# Fitting a minibinder to a bacterial response regulator

The binder covers one face of a helix and a neighbouring proline-rich stretch on its target, a bacterial two-component system response regulator. Along that helix, exposed isoleucines lie between acidic residues at one end and an arginine at the other.

Target sequence: MLARILIVEDHPDSREILRIQIERLGYGVIEARSGEEAIEKALAQNPDLIIMDLRLPGINGIEATVVLKQSSNTSHIPVIAHSASREENCKAEALKAGMVEFLPKPTPPKVFAEVLQRHLGMSTEGQYRRAGGN

Starting minibinder, 83 residues long: SKMRKELIKVFKKYLLKIAKRNGKEEYFEEDIDEELEYYAKGRKSAEDYAKAFKKVLVYYQLDYSKEELEEFYEEVKKIFEEN

In silico complex, binder last:
């Protein structure tokens, strides 16, 4: 079964590029443009992992993660922070909210692929290789 | 298609040149042709290709000059005009 990744990004161009990265790695993609939409779609579509921008309109990514971790229906879903901020305080807040990883913007595609594989429980040098010319 | 393969070569040429100058060549060292085809999917004009190219540059925070973007556009435009 194809893992499905919920990507949460308010900027449409950035969201498009991120979607393409995830699709190329062989995952399905669910898109959200806000923290509220992320919560709604996590409940409705049960993604296998969430990539969460920390700065979002309305509730921010940390606030959205706290809500997700408080619900039995979504608390199991790993949440990866995706942030332009490199401050240690911001990383500490993300981890305290229950996020499993903190990725800076931009993250090298190889690192992105490795982090996704780590948290989806998938063992795959073949899937990791992106070089599958298929 | 043959035209798409030519367009991907131009995309790759300029992306790798700019990435190298930005110290980010390692972001794109592995075979990226498949990824670039996804960026190009469904695009039917030189303008669409230039727009996609700029989105990628901004996403990866690659500094570029106006001249570099114009050179990319002109090469892509020639490919569309010849096909």

All structures and binding effects here are computed rather than measured, so they may be mistaken. Each step starts from the best design so far and is compared with it.

## 1. E34D+Y59R

Problem: How would E34D+Y59R change the binder's engagement with the target?

Solution: Predicted engagement weakens greatly, and the pair is dropped. Beforehand, binder Glu34 rests against target Arg24, while binder Tyr59 covers target Ser14 and Ile17 and hydrogen-bonds to Gln21. The variant cannot be placed reliably. A charged arginine plausibly suits the ring's partly nonpolar site poorly, though the two substitutions cannot be separated here.

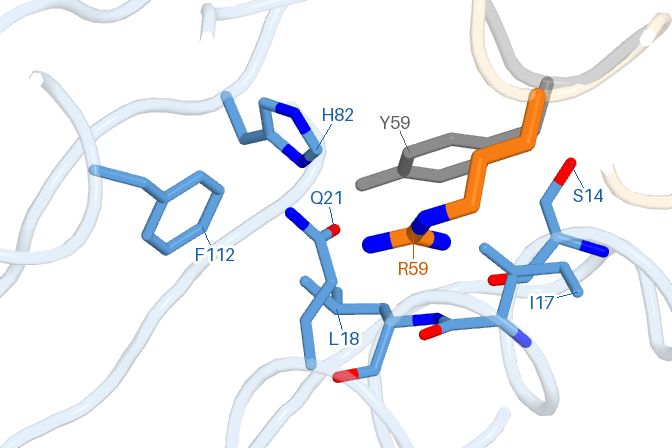
Y59R, overlaid on the earlier pose near target Ser14, Ile17, Leu18 and Gln21, with the old side chain gray, the new one orange and target residues blue. Dashes in these pictures mark polar contacts in a single prediction; the text follows the consensus of the predictions, so the two can differ.

## 2. K55N+V56M

Problem: Is K55N+V56M a gain, a loss or neutral for binding?

Solution: A predicted loss, so it is not kept. Binder Lys55 forms salt bridges with target Asp13 and Glu16, whereas the shorter, neutral Asn55 reaches only Asp13, with a hydrogen bond. Binder residue 56 grazes target Ile17 as either valine or methionine. Either substitution could be responsible.

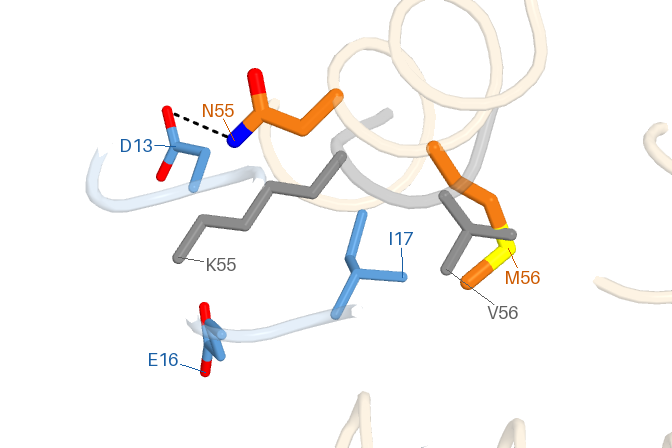
K55N+V56M beside target Asp13, Glu16 and Ile17.

## 3. E30D+E34V

Problem: Is E30D+E34V deleterious to binding?

Solution: No, it is predicted to be neutral, and is set aside. Shortening binder Glu30 removes a faint contact with target Lys110, and binder Val34 gives up the glutamate's contact with target Arg24. Neither contact appears essential.

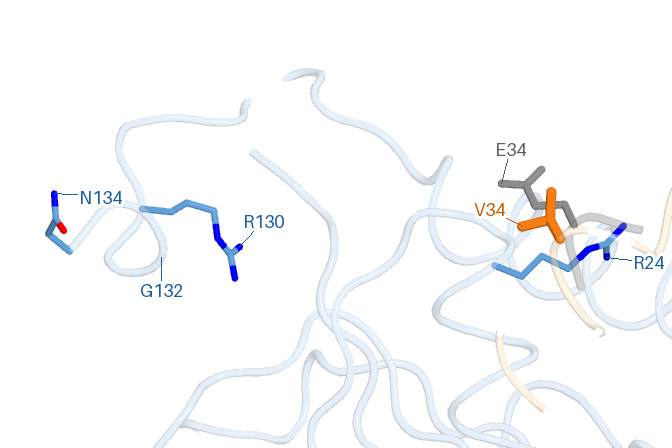
E34V with target Arg24, Arg130, Gly132 and Asn134.

## 4. E30R

Problem: Is E30R an upgrade?

Solution: No, the prediction is more of a sidegrade, and Glu30 stays. Where the glutamate skims target Lys110, binder Arg30 lies against target Pro109 but also approaches the positive Arg24. Added packing and charge repulsion may offset each other.

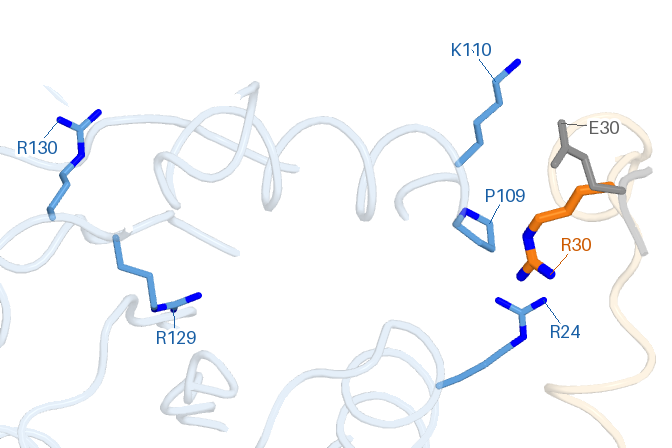
E30R near target Arg24, Pro109 and Lys110.

## 5. K24E

Problem: Does K24E strengthen or weaken the complex?

Solution: It weakens the modelled complex, so Lys24 stays. This binder lysine only brushes target Pro106, and the glutamate makes no lasting contact. Contacts shift elsewhere: binder Tyr38 leaves target Ile20, and binder Lys55 loses its salt bridge to target Asp13. The cost may therefore be indirect.

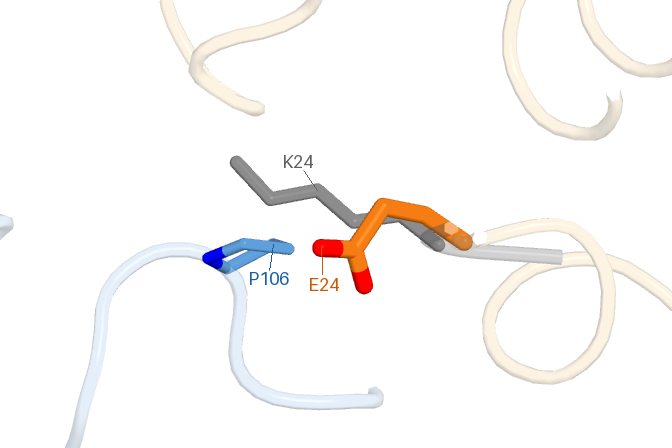
K24E near target Pro106, with the old binder overlaid on the new pose.

## 6. E34M

Problem: Does E34M hurt or help binding?

Solution: Neither, by prediction, and it is not adopted. Binder Met34 leans on target Arg24 much as the glutamate does, suggesting that this contact does not require a negative charge.

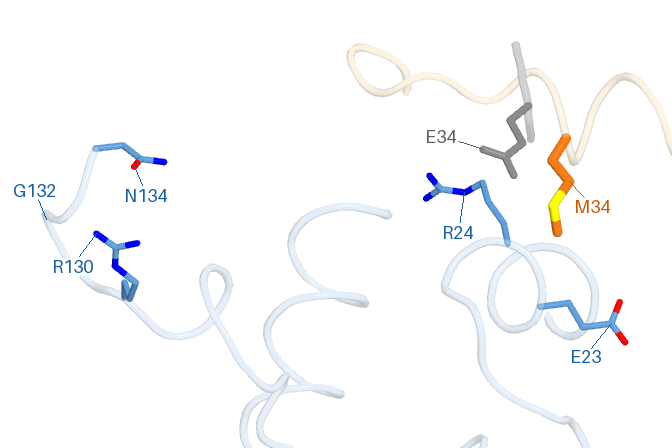
E34M near target Glu23 and Arg24.

## 7. E35L+Y38N

Problem: How would E35L+Y38N alter engagement with the target?

Solution: Computed engagement falls sharply, and the pair is discarded. Binder Glu35 ordinarily forms a salt bridge with target Arg24, while binder Tyr38 spans target Ile20 and Arg24. With both the charge and the broad ring removed, no dependable binding arrangement emerges. This step cannot tell which loss matters more.

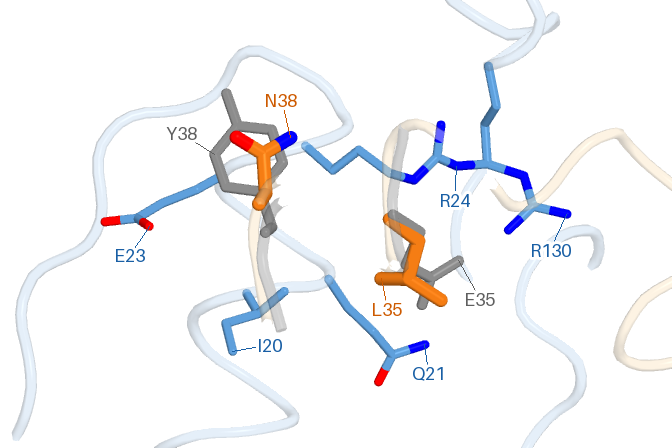
E35L+Y38N, overlaid on the earlier pose near target Ile20, Gln21, Glu23 and Arg24.

## 8. Y27W

Problem: Does Y27W count as a gain, a loss or neutral for binding?

Solution: A large predicted gain, and Trp27 is carried forward. Like the tyrosine, binder Trp27 lies along target Pro106, Thr107, Pro108 and Pro109, and neighbouring binder Phe28 now reaches Pro109 too. Proline rings stack well against aromatic faces, so the larger indole probably covers this stretch more fully.

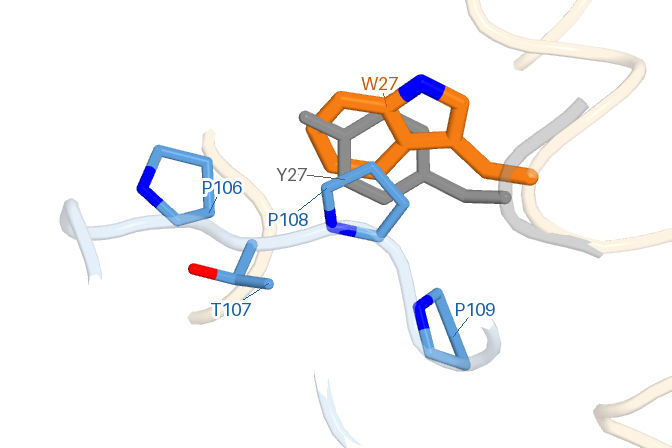
Y27W against target Pro106, Thr107, Pro108 and Pro109.

## 9. W27Y+V58K

Problem: Is W27Y+V58K deleterious to binding?

Solution: Yes, strongly so in the prediction, and it is rejected. Binder Tyr27 touches the same target stretch as the tryptophan, but binder Phe28 loses target Pro109 and binder Tyr38 loses target Glu23. Binder residue 58 has no persistent target contact in either form. Undoing step 8 is the likely cause, although Lys58 may contribute.

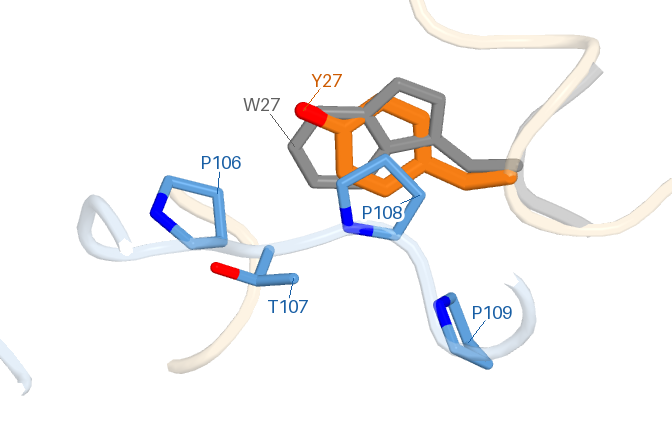
W27Y along target Pro106 to Pro109, with the old binder overlaid on the new pose.

## 10. Y39D

Problem: Is Y39D an upgrade?

Solution: No, a predicted downgrade, and it is left behind. Binder Tyr39 contacts target Ile17 and Ile20. Aspartate keeps only Ile20 and sits close to target Glu16, so a negative charge probably fits badly among these nonpolar and acidic neighbours.

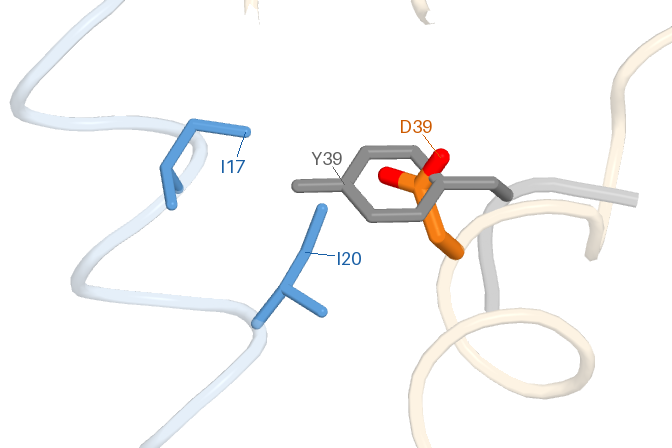
Y39D beside target Ile17 and Ile20.

## 11. I32T+K55A

Problem: Does I32T+K55A strengthen or weaken the complex?

Solution: It is expected to do neither, and is not retained. Binder Ala55 touches target Asp13 and Ile17 but lacks the lysine's salt bridges to Asp13 and Glu16. Binder residue 32 stays off the interface. Among other shifts, new salt bridges join binder Glu30 to target Lys110 and binder Asp31 to target Arg24, perhaps compensating.

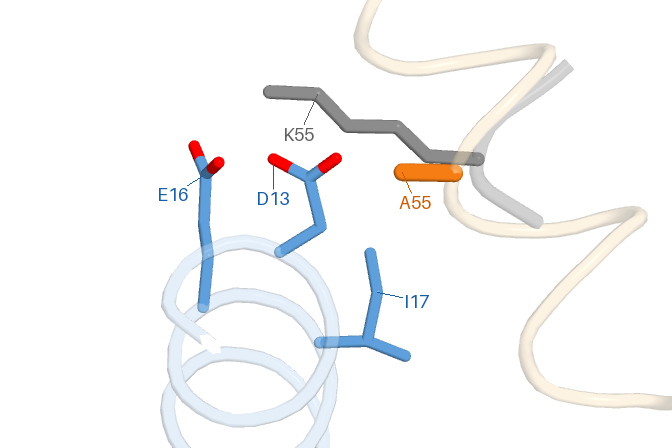
K55A with target Asp13, Glu16 and Ile17.

## 12. E35R+Y59F

Problem: Does E35R+Y59F hurt or help binding?

Solution: It helps predicted binding, and both substitutions join the best design so far. Binder Phe59 gives up the tyrosine's hydrogen bond to target Gln21, keeps Ser14 and Ile17, and gains Leu18. Binder Arg35 puts a like charge beside target Arg24, whose salt bridge passes from binder position 35 to Glu34. Better nonpolar burial of the ring is a plausible explanation, but neither substitution is tested alone.

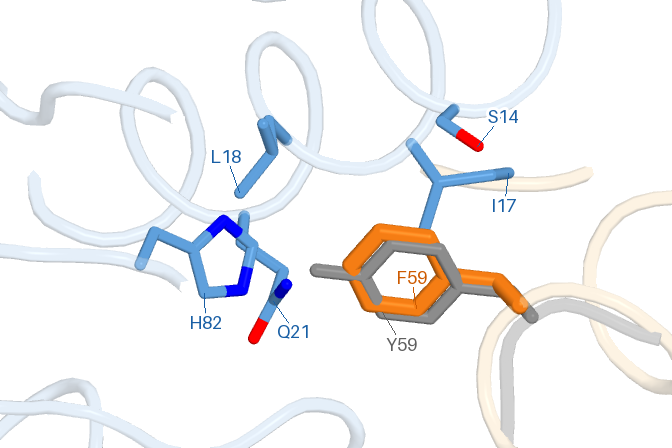
Y59F among target Ser14, Ile17, Leu18 and Gln21.

## 13. Y60F+S65T

Problem: How would Y60F+S65T change engagement with the target?

Solution: Modelled engagement is about unchanged, and the pair is passed over. Binder Phe60 still meets target Pro109 but cannot hydrogen-bond to Gln21, suggesting that the tyrosine's hydroxyl is dispensable. Binder loop residue 65 makes no stable target contact before or after.

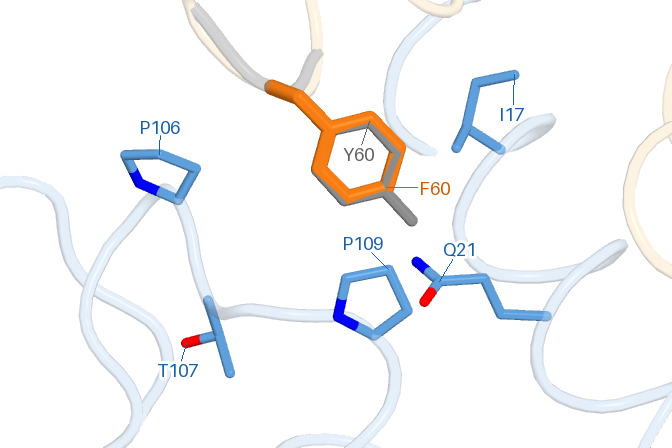
Y60F near target Gln21, Pro106 and Pro109.

## 14. E34D+R35Q

Problem: Is E34D+R35Q best labelled a gain, a loss or neutral?

Solution: Neutral for predicted binding, so Glu34 and Arg35 remain. Binder Asp34 preserves the salt bridge to target Arg24. Binder Gln35 removes the like charge there, touches target Pro109 and hydrogen-bonds to Gln21, while binder Tyr60 loses its own bond to Gln21. The polar contacts seem to be traded evenly.

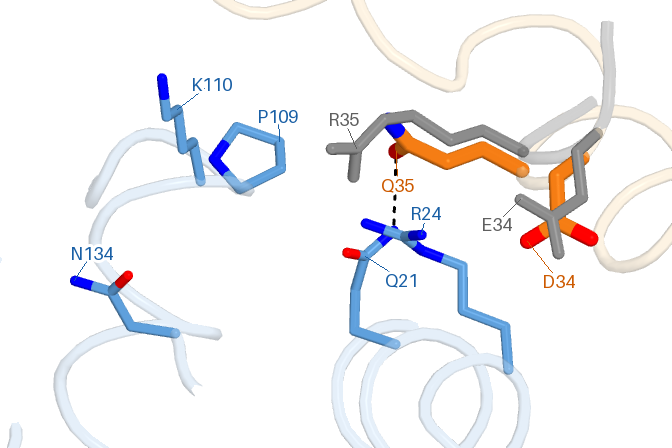
E34D+R35Q with target Gln21, Arg24 and Pro109.

## 15. W27Y+K55A

Problem: Is W27Y+K55A deleterious to binding?

Solution: Yes, it is predicted to be deleterious, and is dropped. Binder Tyr27 no longer reaches target Pro109, nor does binder Tyr60. Binder Ala55 forfeits the salt bridges to target Asp13 and Glu16. Since K55A is tolerated alongside I32T in step 11, the smaller ring at position 27 is the likelier cause.

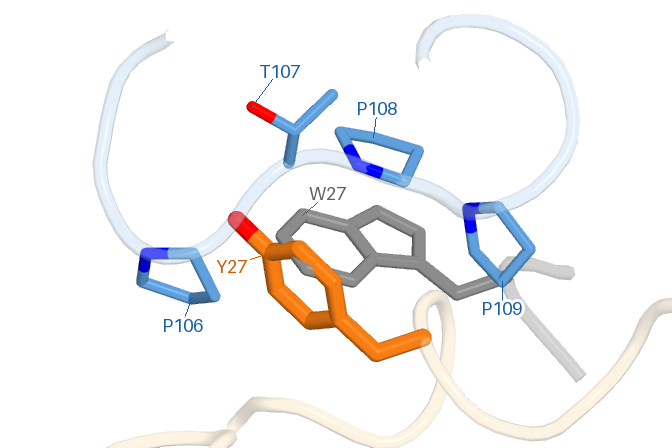
W27Y beside target Pro106, Thr107, Pro108 and Pro109.

## 16. Y39M+F59L

Problem: Is Y39M+F59L an upgrade?

Solution: No, it is a steep computed downgrade, and is discarded. Before the change, binder Tyr39 covers target Ile17 and Ile20, and binder Phe59 covers target Ser14, Ile17 and Leu18. The variant has no trustworthy placement. Both replacements are nonpolar, so shape may matter as well as hydrophobicity, though the blame cannot be divided.

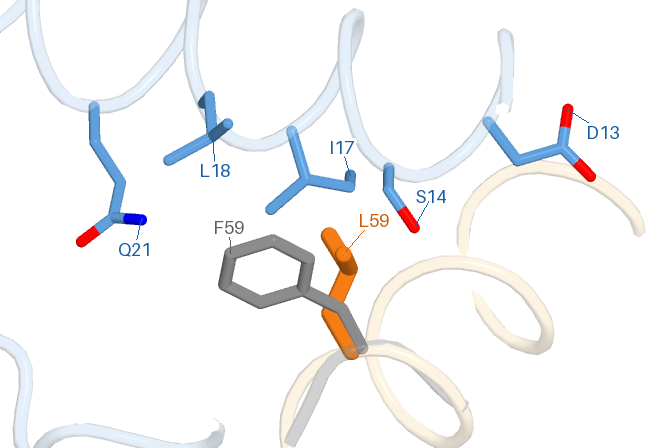
F59L, overlaid on the earlier pose near target Ser14, Ile17 and Leu18.

## 17. K24S+D31L

Problem: Does K24S+D31L strengthen or weaken the complex?

Solution: It greatly weakens the predicted complex, and is not kept. Binder Lys24 only grazes target Pro106, as binder Asp31 does target Arg24 and Asn134, yet the variant's position on the target becomes uncertain. Such light contacts do not explain the result; the binder's own fold may be affected.

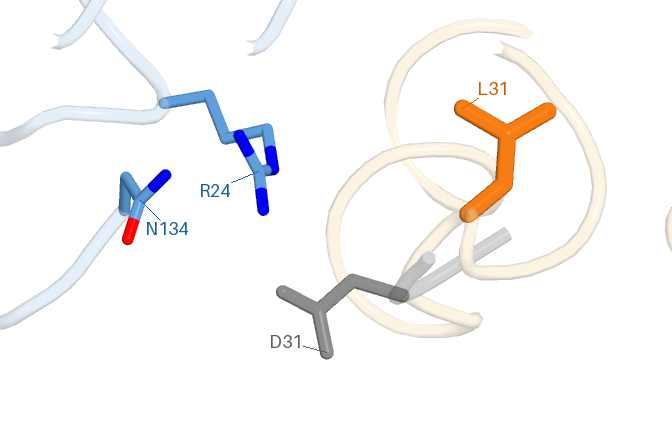
D31L, overlaid on the earlier pose near target Arg24 and Asn134.

## 18. W27D+F59N

Problem: Does W27D+F59N hurt or help binding?

Solution: It hurts predicted binding severely, and is rejected. Binder Trp27, on the target's prolines, and binder Phe59, on target Ser14, Ile17 and Leu18, both give way to small polar residues. No convincing complex results, probably because these cannot replace the rings' broad nonpolar surfaces.

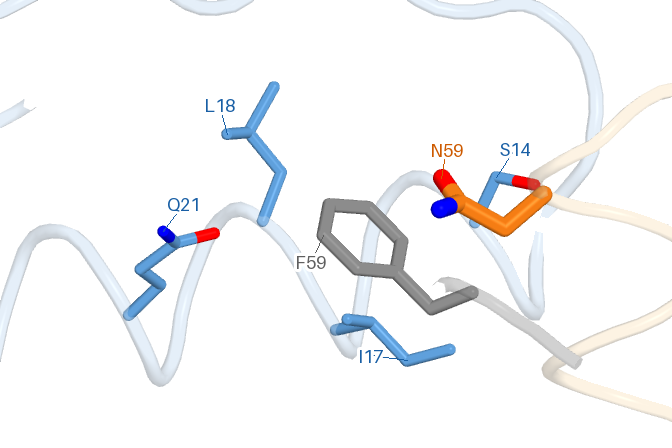
F59N with target Ser14, Ile17, Leu18 and Gln21.

## 19. Y39I+Y64H

Problem: How would Y39I+Y64H change the binder's engagement with the target?

Solution: It strengthens predicted engagement, and both substitutions are kept. Binder Ile39 only skims target Ile20, where the tyrosine rests on both Ile17 and Ile20. Binder loop residue 64 has no lasting target contact as tyrosine or histidine. The contacts do not account for the gain, and neither substitution can be credited alone.

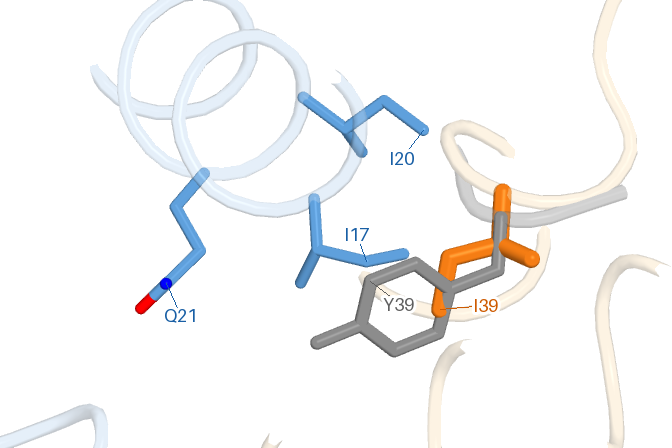
Y39I near target Ile17, Ile20 and Gln21.

## What this target wants from a binder

The overall best design carries Y27W+E35R+Y39I+Y59F+Y64H and is predicted to bind far better than the starting one.

Final sequence: SKMRKELIKVFKKYLLKIAKRNGKEEWFEEDIDERLEYIAKGRKSAEDYAKAFKKVLVFYQLDHSKEELEEFYEEVKKIFEEN

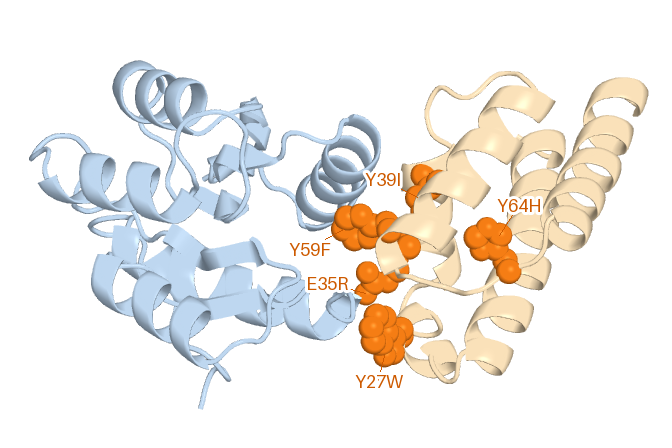
The whole final complex, with the target pale blue, the binder pale orange and side chains that differ from the start as orange spheres.

The predictions favor aromatic anchors at binder positions 27 and 59. The clearest is tryptophan at 27, lying across target Pro106 to Pro109. At 59, phenylalanine meets target Ser14, Ile17 and Leu18, and tyrosine also serves. Every variant without an aromatic ring there fares far worse, although each carries a second substitution.

Between the anchors, binder Tyr60 rests on target Pro109, where phenylalanine appears to do as well, and binder Gln61, never varied, hydrogen-bonds to the backbone of target Lys105. Binder Asp31, Glu34, Arg35 and Tyr38 surround target Arg24, with positions 34 and 35 accepting several side chains. Binder Arg43 and Lys55 supply positive charge to the target's acidic Asp13 and Glu16 patch, though the lysine's salt bridges appear replaceable. At binder position 39, the predictions favor an uncharged residue such as isoleucine, tested only together with His64.

They argue against shrinking either anchor, placing an acid at binder position 39 near target Glu16, replacing binder Lys24, or combining leucine at 35 with asparagine at 38.